# Designing a nanobody against a DUF4878 domain protein

The target was a DUF4878 domain-containing protein from Campylobacterota, and the sequence used may represent just one domain of it.

Target sequence: MPTREPQDIVAAYYQALYAGDLAEVKKLMKRESYFMTLESFGLRLALKDPLFRSQLKEIENPETLKEVETKLSGELASRRKNPQIEITSADLNGPGRQTVHFKEDGREKVLYFSKEDEGWKINYYAGRKVSATE

The binder was a nanobody (VHH) of 119 residues.

Starting sequence: EVQLVESGGGLVQPGGSLRLSCAASGFTFGLYIMSWVRQAPGKGLEWVSYIDGIIGEINYADSVKGRFTISRDNSKNTLYLQMNSLRAEDTASYYCARLRFYLSGIDVWGQGTLVTVSS

A model of the two together, with the target as the first chain:
């Protein structure tokens, strides 16, 4: 019954991400947004490693996903980052949609959230304005 | 339909500058990793730079660091590459690329714009 609010998910996300805890990151996000996140953080490795690049293309395969997650978990943890997160607002932007504005080490950032059965999840597509005809 | 259209190439002397643009349409531009790649005559593709739309990360190939600047304007669906201190080895066709490996496993490329650096 208790679910985390979007503003609390932002901090949990950054903590899990730079701990290399991708199992927790996955729980905090919609599936497509999770794959996009892995791709973004994995791009530097993918440019240097043709095998890893091929694995990213097949990330929907569960065995391939595990291999990608193993490599990125170590890569993310090796960055030794502990960014300071300051929430500045959390606003409704549609039914079951919230936008959280925050600072990561003083840099302005935004994350979008959609309400799912299991609670709020990061959803990069939730920032899109919902059409009245949908 | 997804389209990427590069412009801004041309002939320039060594030490000169050019600014390339890439107009994007047919997709949600701000969500994608956008990249510049180049191909010198008779050579393979070389990655130049990328800019990520999700985490905001920017990276450059060592060969262009300090001379090239990638940027994007999501309100105009446009990607840019500012090229300064151009050298003969920068002569290439420059391609704008959309990177999203997992959805289709296919990179989307523009038609390219030729940059010639010559005396």
């Amino acid at each position: 019954m208790p679910t985390r609010e979007p503003q609390d998910i932002v901090a949990a996300y950054y903590q899990a991400l730079y701990a290399g805890d991708l199992a927790e990151v996955k729980k905090l996000m919609k599936r497509e947004s999770y794959f996009m996140t892995l791709e973004s953080f994995g791009l530097r490795l993918a440019l240097k490693d043709p095998l890893f690049r091929s694995q990213l293309k097949e990330i929907e395969n569960p065995e391939t996903l595990k291999e990608v997650e193993t490599k990125l978990s170590g890569e993310l943890a090796s960055r030794r980052k502990n960014p300071q997160i300051e929430i500045t607002s959390a606003d409704l932007n549609g039914p079951g949609r919230q936008t959280v504005h925050f600072k990561e080490d003083g840099r302005e950032k935004v994350l979008y959230f959609s309400k799912e059965d299991e609670g709020w999840k990061i959803n990069y597509y939730a920032g899109r304005k919902v059409s009245a005809t949908e | 339909e997804v389209q990427l259209v590069e412009s801004g190439g041309g002939l320039v002397q060594p030490g000169g500058s050019l600014r390339l643009s890439c107009a994007a349409s047919g997709f949600t531009f701000g969500l994608y990793i956008m990249s510049w790649v180049r191909q010198a005559p008779g050579k393979g593709l070389e990655w130049v730079s990328y800019i990520d739309g999700i985490i905001g990360e920017i990276n450059y190939a060592d060969s262009v660091k300090g001379r090239f600047t990638i940027s994007r304007d999501n309100s105009k669906n446009t990607l840019y590459l500012q090229m300064n201190s151009l050298r003969a080895e920068d002569t290439a066709s420059y391609y704008c690329a959309r990177l999203r490996f997992y959805l289709s496993g296919i990179d989307v490329w523009g038609q390219g714009t030729l940059v010639t650096v010559s005396s």

The site was a mostly helical surface where target residues F35, M36, L43 and L47 offered nonpolar side chains beside the acidic E39 and polar S40. All three of the binder's recognition loops, CDR1 to CDR3, touched it. Residues are numbered sequentially along each chain, without an antibody numbering scheme.

Each step modified the parent, meaning the best design so far, and was compared with it. All structures and binding effects came from computation, and none was measured.

## Step 1: I33K and Y102V

Together, I33K and Y102V appeared to impair predicted binding severely. In the parent, I33 of CDR1 rested against target E39 and L43, while Y102 of CDR3 covered target F35, M36 and I59. The variant could not be placed reliably on the target. A charge beside leucine or the loss of an aromatic ring could each have been costly, but their effects could not be separated. Neither substitution was kept.

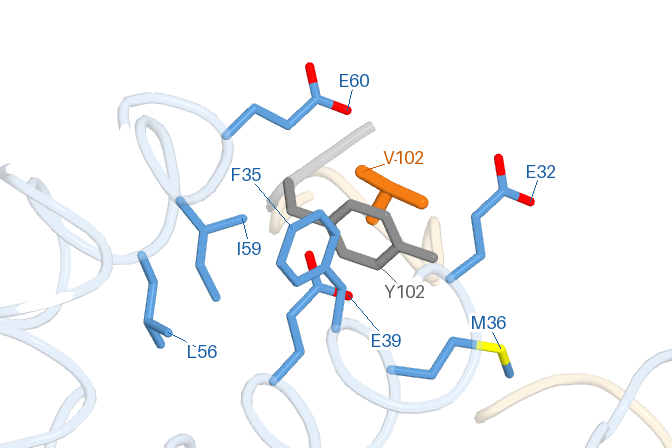
Y102V near target F35, M36, E39 and I59, with the old side chain in gray, the new one in orange and target residues in blue. The close-ups each come from a single predicted structure, whose polar contacts are dashed; the text goes by what most predictions agree on, which may be fewer bonds.

## Step 2: D52N

With D52N in place, the nanobody was predicted to bind far worse. D52 in CDR2 had formed a hydrogen bond to target S40, and the variant gave no dependable pose. Asparagine has nearly the same shape and can still make hydrogen bonds, so the cost may have come from leaving this loop with less negative charge. The starting design remained the parent.

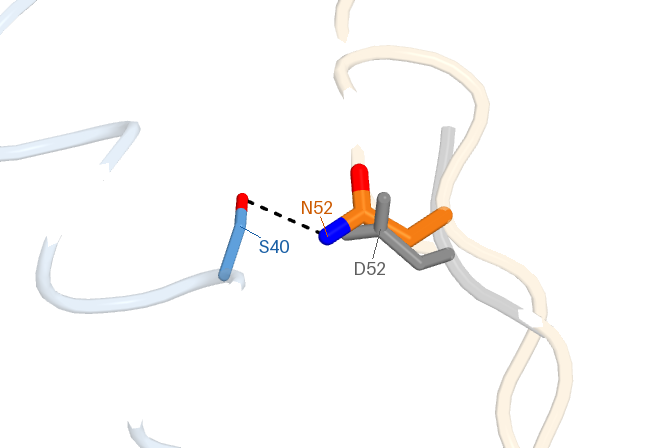
D52N beside target S40.

## Step 3: D107I

Swapping in D107I gave a stronger predicted binder. Neither side chain at this CDR3 position made a lasting target contact, although binder T28 gained packing against target R128. An indirect effect on loop conformation was possible, but the contacts did not establish a cause. The variant became the parent.

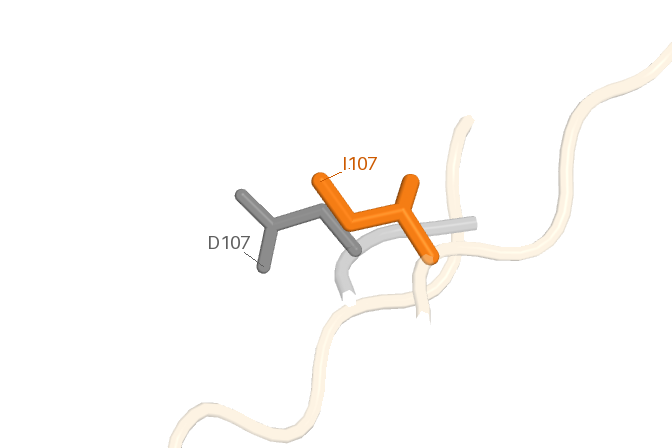
D107I, with no target residue near enough to draw.

## Step 4: Y102E

Y102E appeared to weaken modelled binding. The tyrosine had lain against target F35, M36, E39 and I59, whereas glutamate brought a negative charge close to target E39. Trading a broad packing surface for charge repulsion probably explained the decline, and Y102 stayed.

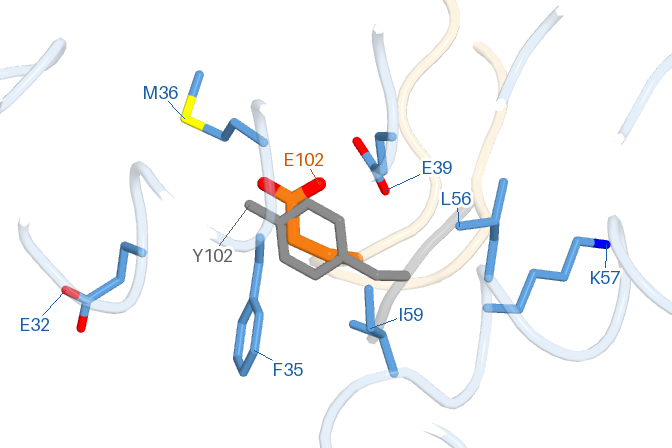
Y102E among target F35, M36, E39 and I59.

## Step 5: Y50W

With Y50W, the design was expected to bind less well. In the parent, Y50 of CDR2 touched target L47, and tryptophan reached target L43 and R44 as well. Wider contact therefore did not guarantee a better design. The bulkier ring may have fitted less comfortably, though the contacts did not show why. Tyrosine was retained.

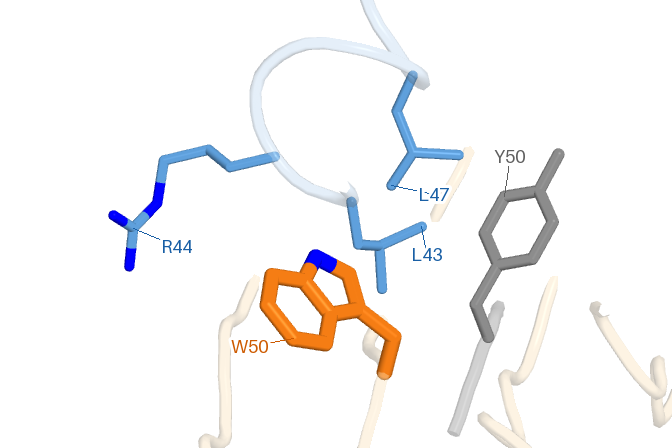
Y50W beside target L43, R44 and L47.

## Step 6: L31Y

Introducing L31Y left a weaker predicted binder. L31 in CDR1 had nestled among target M36, Y124, Y125 and R128, but tyrosine met target Y112 in a shifted pose. Binder I33 gained contact with target S40, while binder T28 and Y102 lost target R128 and M36, respectively. The shift suggested that the original niche suited leucine better than a larger ring. The parent was unchanged.

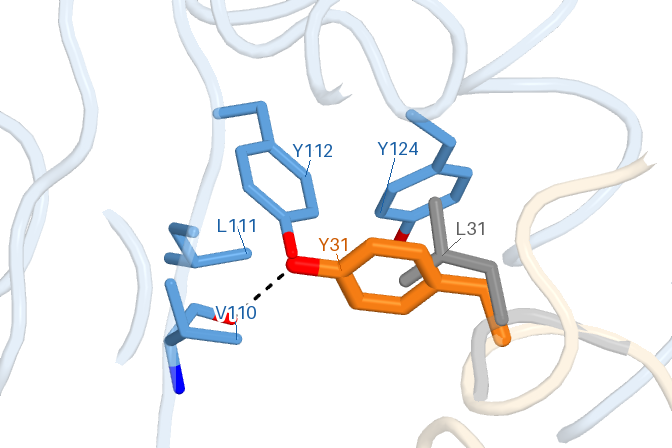
L31Y near target V110, L111, Y112 and Y124, with the old binder laid onto the new pose.

## Step 7: I58Q

I58Q appeared to reduce computed binding. Neither residue at this CDR2 position touched the target consistently, but neighbouring contacts changed. Binder I55 gained a backbone hydrogen bond to target K109, and binder E57 lost its salt bridge to target R44. Isoleucine may thus have helped position the loop, and it was kept.

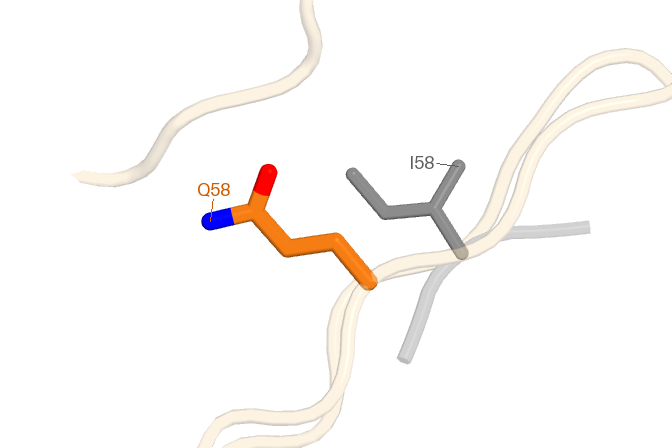
I58Q, with no target residue close enough to be shown.

## Step 8: E57M

With E57M in place, the nanobody was predicted to bind about as well as before. E57 in CDR2 had formed salt bridges with target R44 and R79, while methionine only grazed target S40. Those bridges apparently contributed little overall, perhaps because pairing charges costs them favorable interactions with water. This also cast doubt on the lost bridge as the explanation for step 7. The parent kept E57.

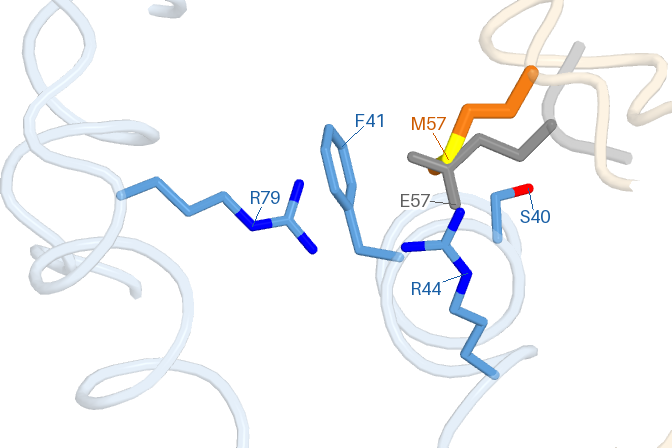
E57M near target S40, F41, R44 and R79.

## Step 9: L103R

Swapping in L103R strengthened predicted binding. Leucine at this CDR3 position had only brushed target K57 and E60, whereas arginine formed a salt bridge with that glutamate. A long, positive side chain seemed better suited to this charged part of the site, even though binder I54 lost its contact with target M36. The new parent carried D107I and L103R.

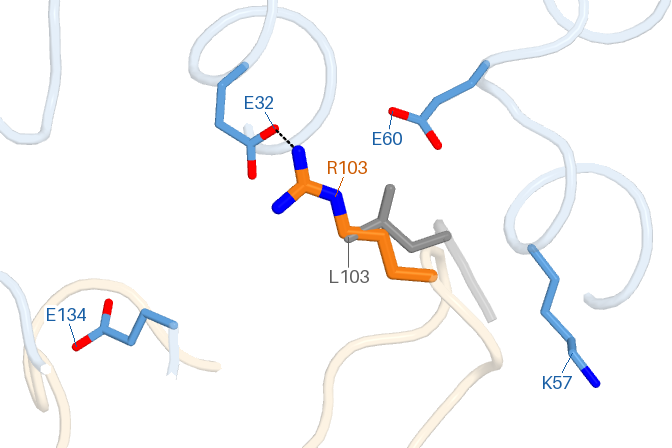
L103R near target E32, K57, E60 and E134.

## Step 10: Y102D

Y102D appeared to impair modelled binding greatly. Tyrosine had spread across target E32, F35, M36, E39, K57 and I59, while aspartate scarcely reached target E39 and K57. Binder F27 and T28 also lost their contacts with target E134, although binder I54 and R103 gained packing on target M36 and E60, respectively. As in step 4, an acid seemed a poor replacement for the ring on this partly nonpolar, partly acidic patch. The substitution was discarded.

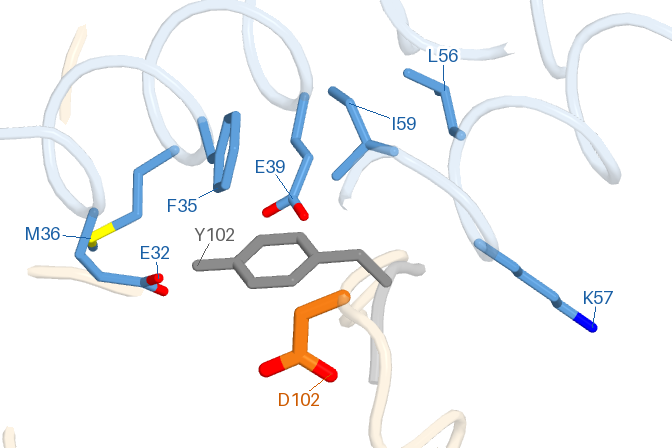
Y102D among target E32, F35, M36, E39, K57 and I59.

## Step 11: R103P

With R103P, the design was expected to bind worse. The salt bridge to target E60 disappeared, and proline made only glancing contact with target K57. Binder Y102 picked up target E60 and binder I54 regained target M36, but binder F27 and T28 let go of target E134. Both the missing charge and proline's restricted backbone could have contributed. Arginine stayed.

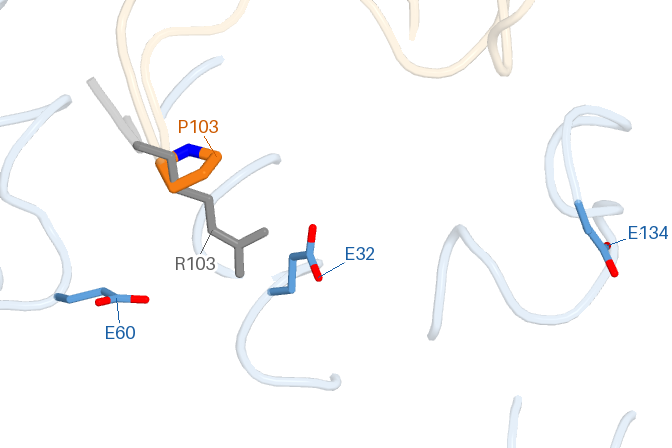
R103P near target E32, E60 and E134.

## Step 12: I33V and F101N

Introducing I33V and F101N left a far weaker predicted binder, for which no reliable pose emerged. Both original residues had contacted target E39 and L43. F101 in CDR3 had also reached target R53 and L56 and made a backbone hydrogen bond to target E39. Shrinking both side chains probably removed much of the central packing, although neither substitution could be blamed individually. Both were dropped.

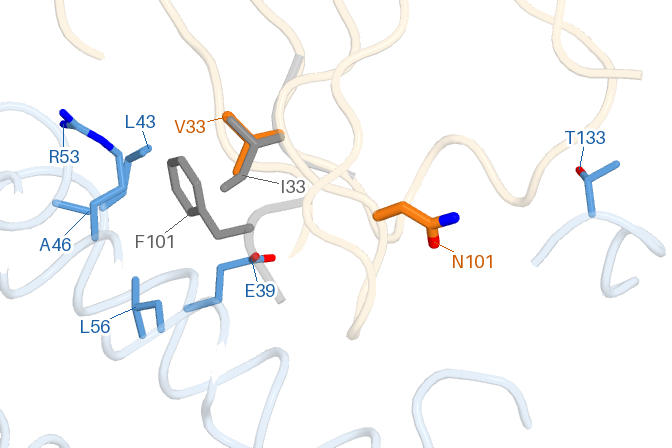
I33V and F101N near target E39, L43, A46, R53 and L56, with the variant laid onto the parent's pose.

## Step 13: F27Q

F27Q appeared to weaken predicted binding. F27 in CDR1 had leaned on target E134, the last residue of that chain, whereas glutamine only skimmed target R128 and K129. Binder T28 lost its hydrogen bonds to target E134, and binder Y32 lost its packing there, while binder Y102 gained a backbone hydrogen bond to target E39. The phenyl ring may have helped organize CDR1, and it was retained.

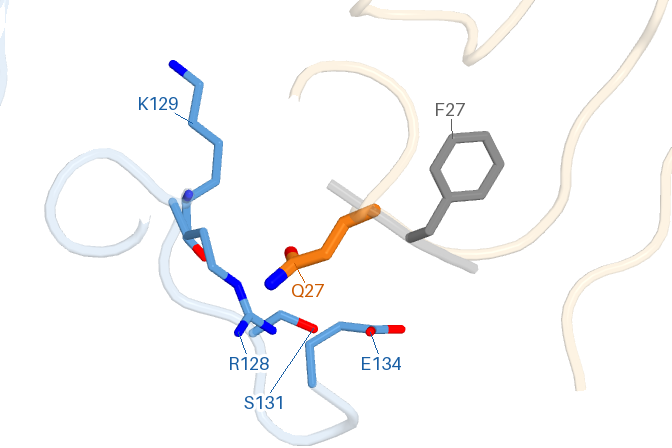
F27Q near target R128, K129, S131 and E134.

## Step 14: F27K

With F27K in place, computed binding was worse than the parent's. Lysine replaced the ring's packing on target E134 with a salt bridge, yet binder T28 and Y32 again lost that residue. Binder Y102 gained the same backbone bond as in step 13, and binder R103 added packing on target E60. Two polar replacements had now fared worse, consistent with a structural role for phenylalanine. F27 remained.

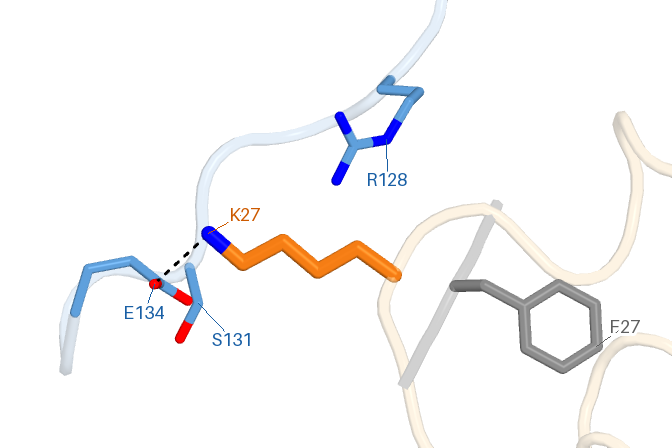
F27K near target R128, S131 and E134.

## Step 15: D52N and G56D

Swapping in D52N and G56D produced a stronger predicted binder. In CDR2, N52 preserved the packing and hydrogen bond with target S40 and added a bond to that residue's backbone. Binder D56 formed a salt bridge with target K109, where glycine had made no stable contact. In CDR3, Y102 gained packing on target L56, while R103 touched target F35 and made a backbone-to-backbone hydrogen bond with target L56. Binder F27 and T28 lost target E134, suggesting that those contacts were dispensable.

D52N alone had fared far worse in step 2. D56 may have compensated by restoring the loop's negative charge at a useful position, but G56D was never tried alone and the parent had changed in between. Both substitutions were carried forward.

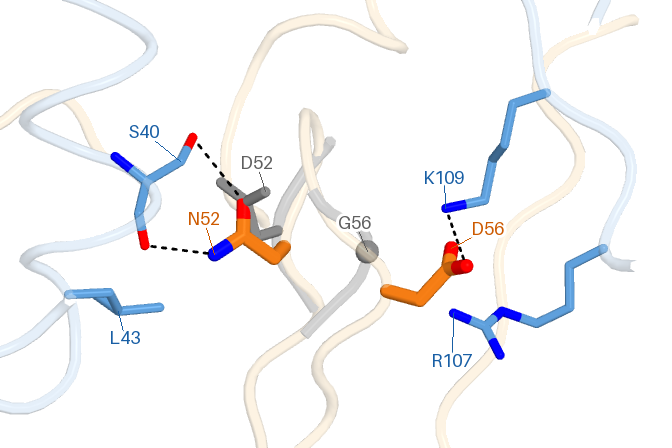
D52N and G56D near target S40, L43, R107 and K109.

## Step 16: I106K

I106K appeared to impair modelled binding. Neither residue at this CDR3 position held a persistent target contact. Binder Y102 lost target L56, while binder T28 regained hydrogen bonds to target E134 and binder D56 added packing on target K109. These mixed changes did not explain the outcome, though lysine may have disturbed the loop's own packing. The parent stood.

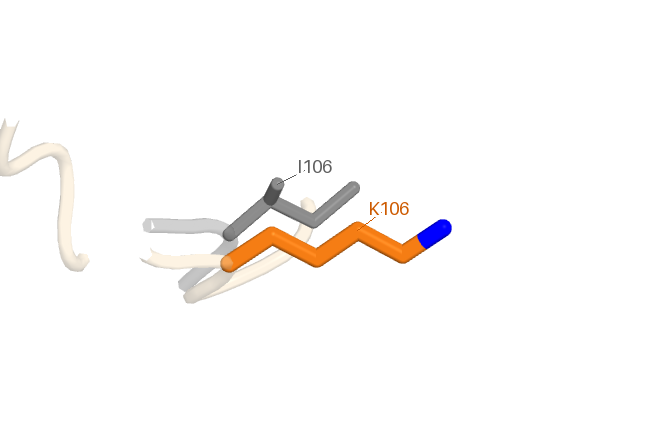
I106K, with no target residue within drawing distance.

## The final design

The best design was the one from step 15, carrying D52N, G56D, L103R and D107I. It was predicted to bind far better than the starting nanobody, and its interface was modelled with confidence.

Final sequence: EVQLVESGGGLVQPGGSLRLSCAASGFTFGLYIMSWVRQAPGKGLEWVSYINGIIDEINYADSVKGRFTISRDNSKNTLYLQMNSLRAEDTASYYCARLRFYRSGIIVWGQGTLVTVSS

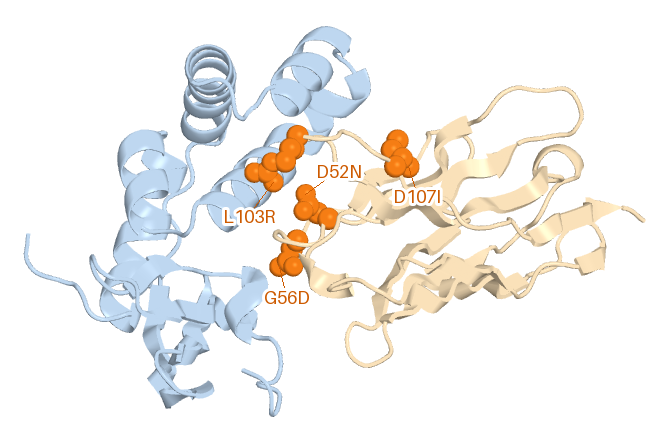
The final complex, with the target in pale blue, the binder in pale orange and side chains that differ from the start as orange spheres.

## What this target wanted from a binder

The predictions favored a nonpolar and aromatic core. Binder F101 and I33 covered target E39 and L43, and binder Y102 spanned target F35, M36 and I59. The evidence was most direct for Y102, since the other two were changed only in paired substitutions. Leucine at binder position 31 and tyrosine at 50 were preferred to the larger rings tried. Binder I54, I55 and R100 also contacted the target, the last through a salt bridge to E39, but were never varied.

Around this core, the predictions favored well-placed charges: binder R103 facing target E60 and E32, despite the nearby positive target R31, and binder D56 facing target K109, together with binder N52 bonding to target S40. Salt bridges were not always rewarded, as binder positions 27 and 57 showed. Away from direct contact, isoleucine was preferred to the polar or charged alternatives at binder positions 58, 106 and 107.

The binder changes that the predictions argued against were acids at 102, proline at 103, polar replacements for F27, shrinking I33 and F101 together, and neutralizing D52 with no accompanying change.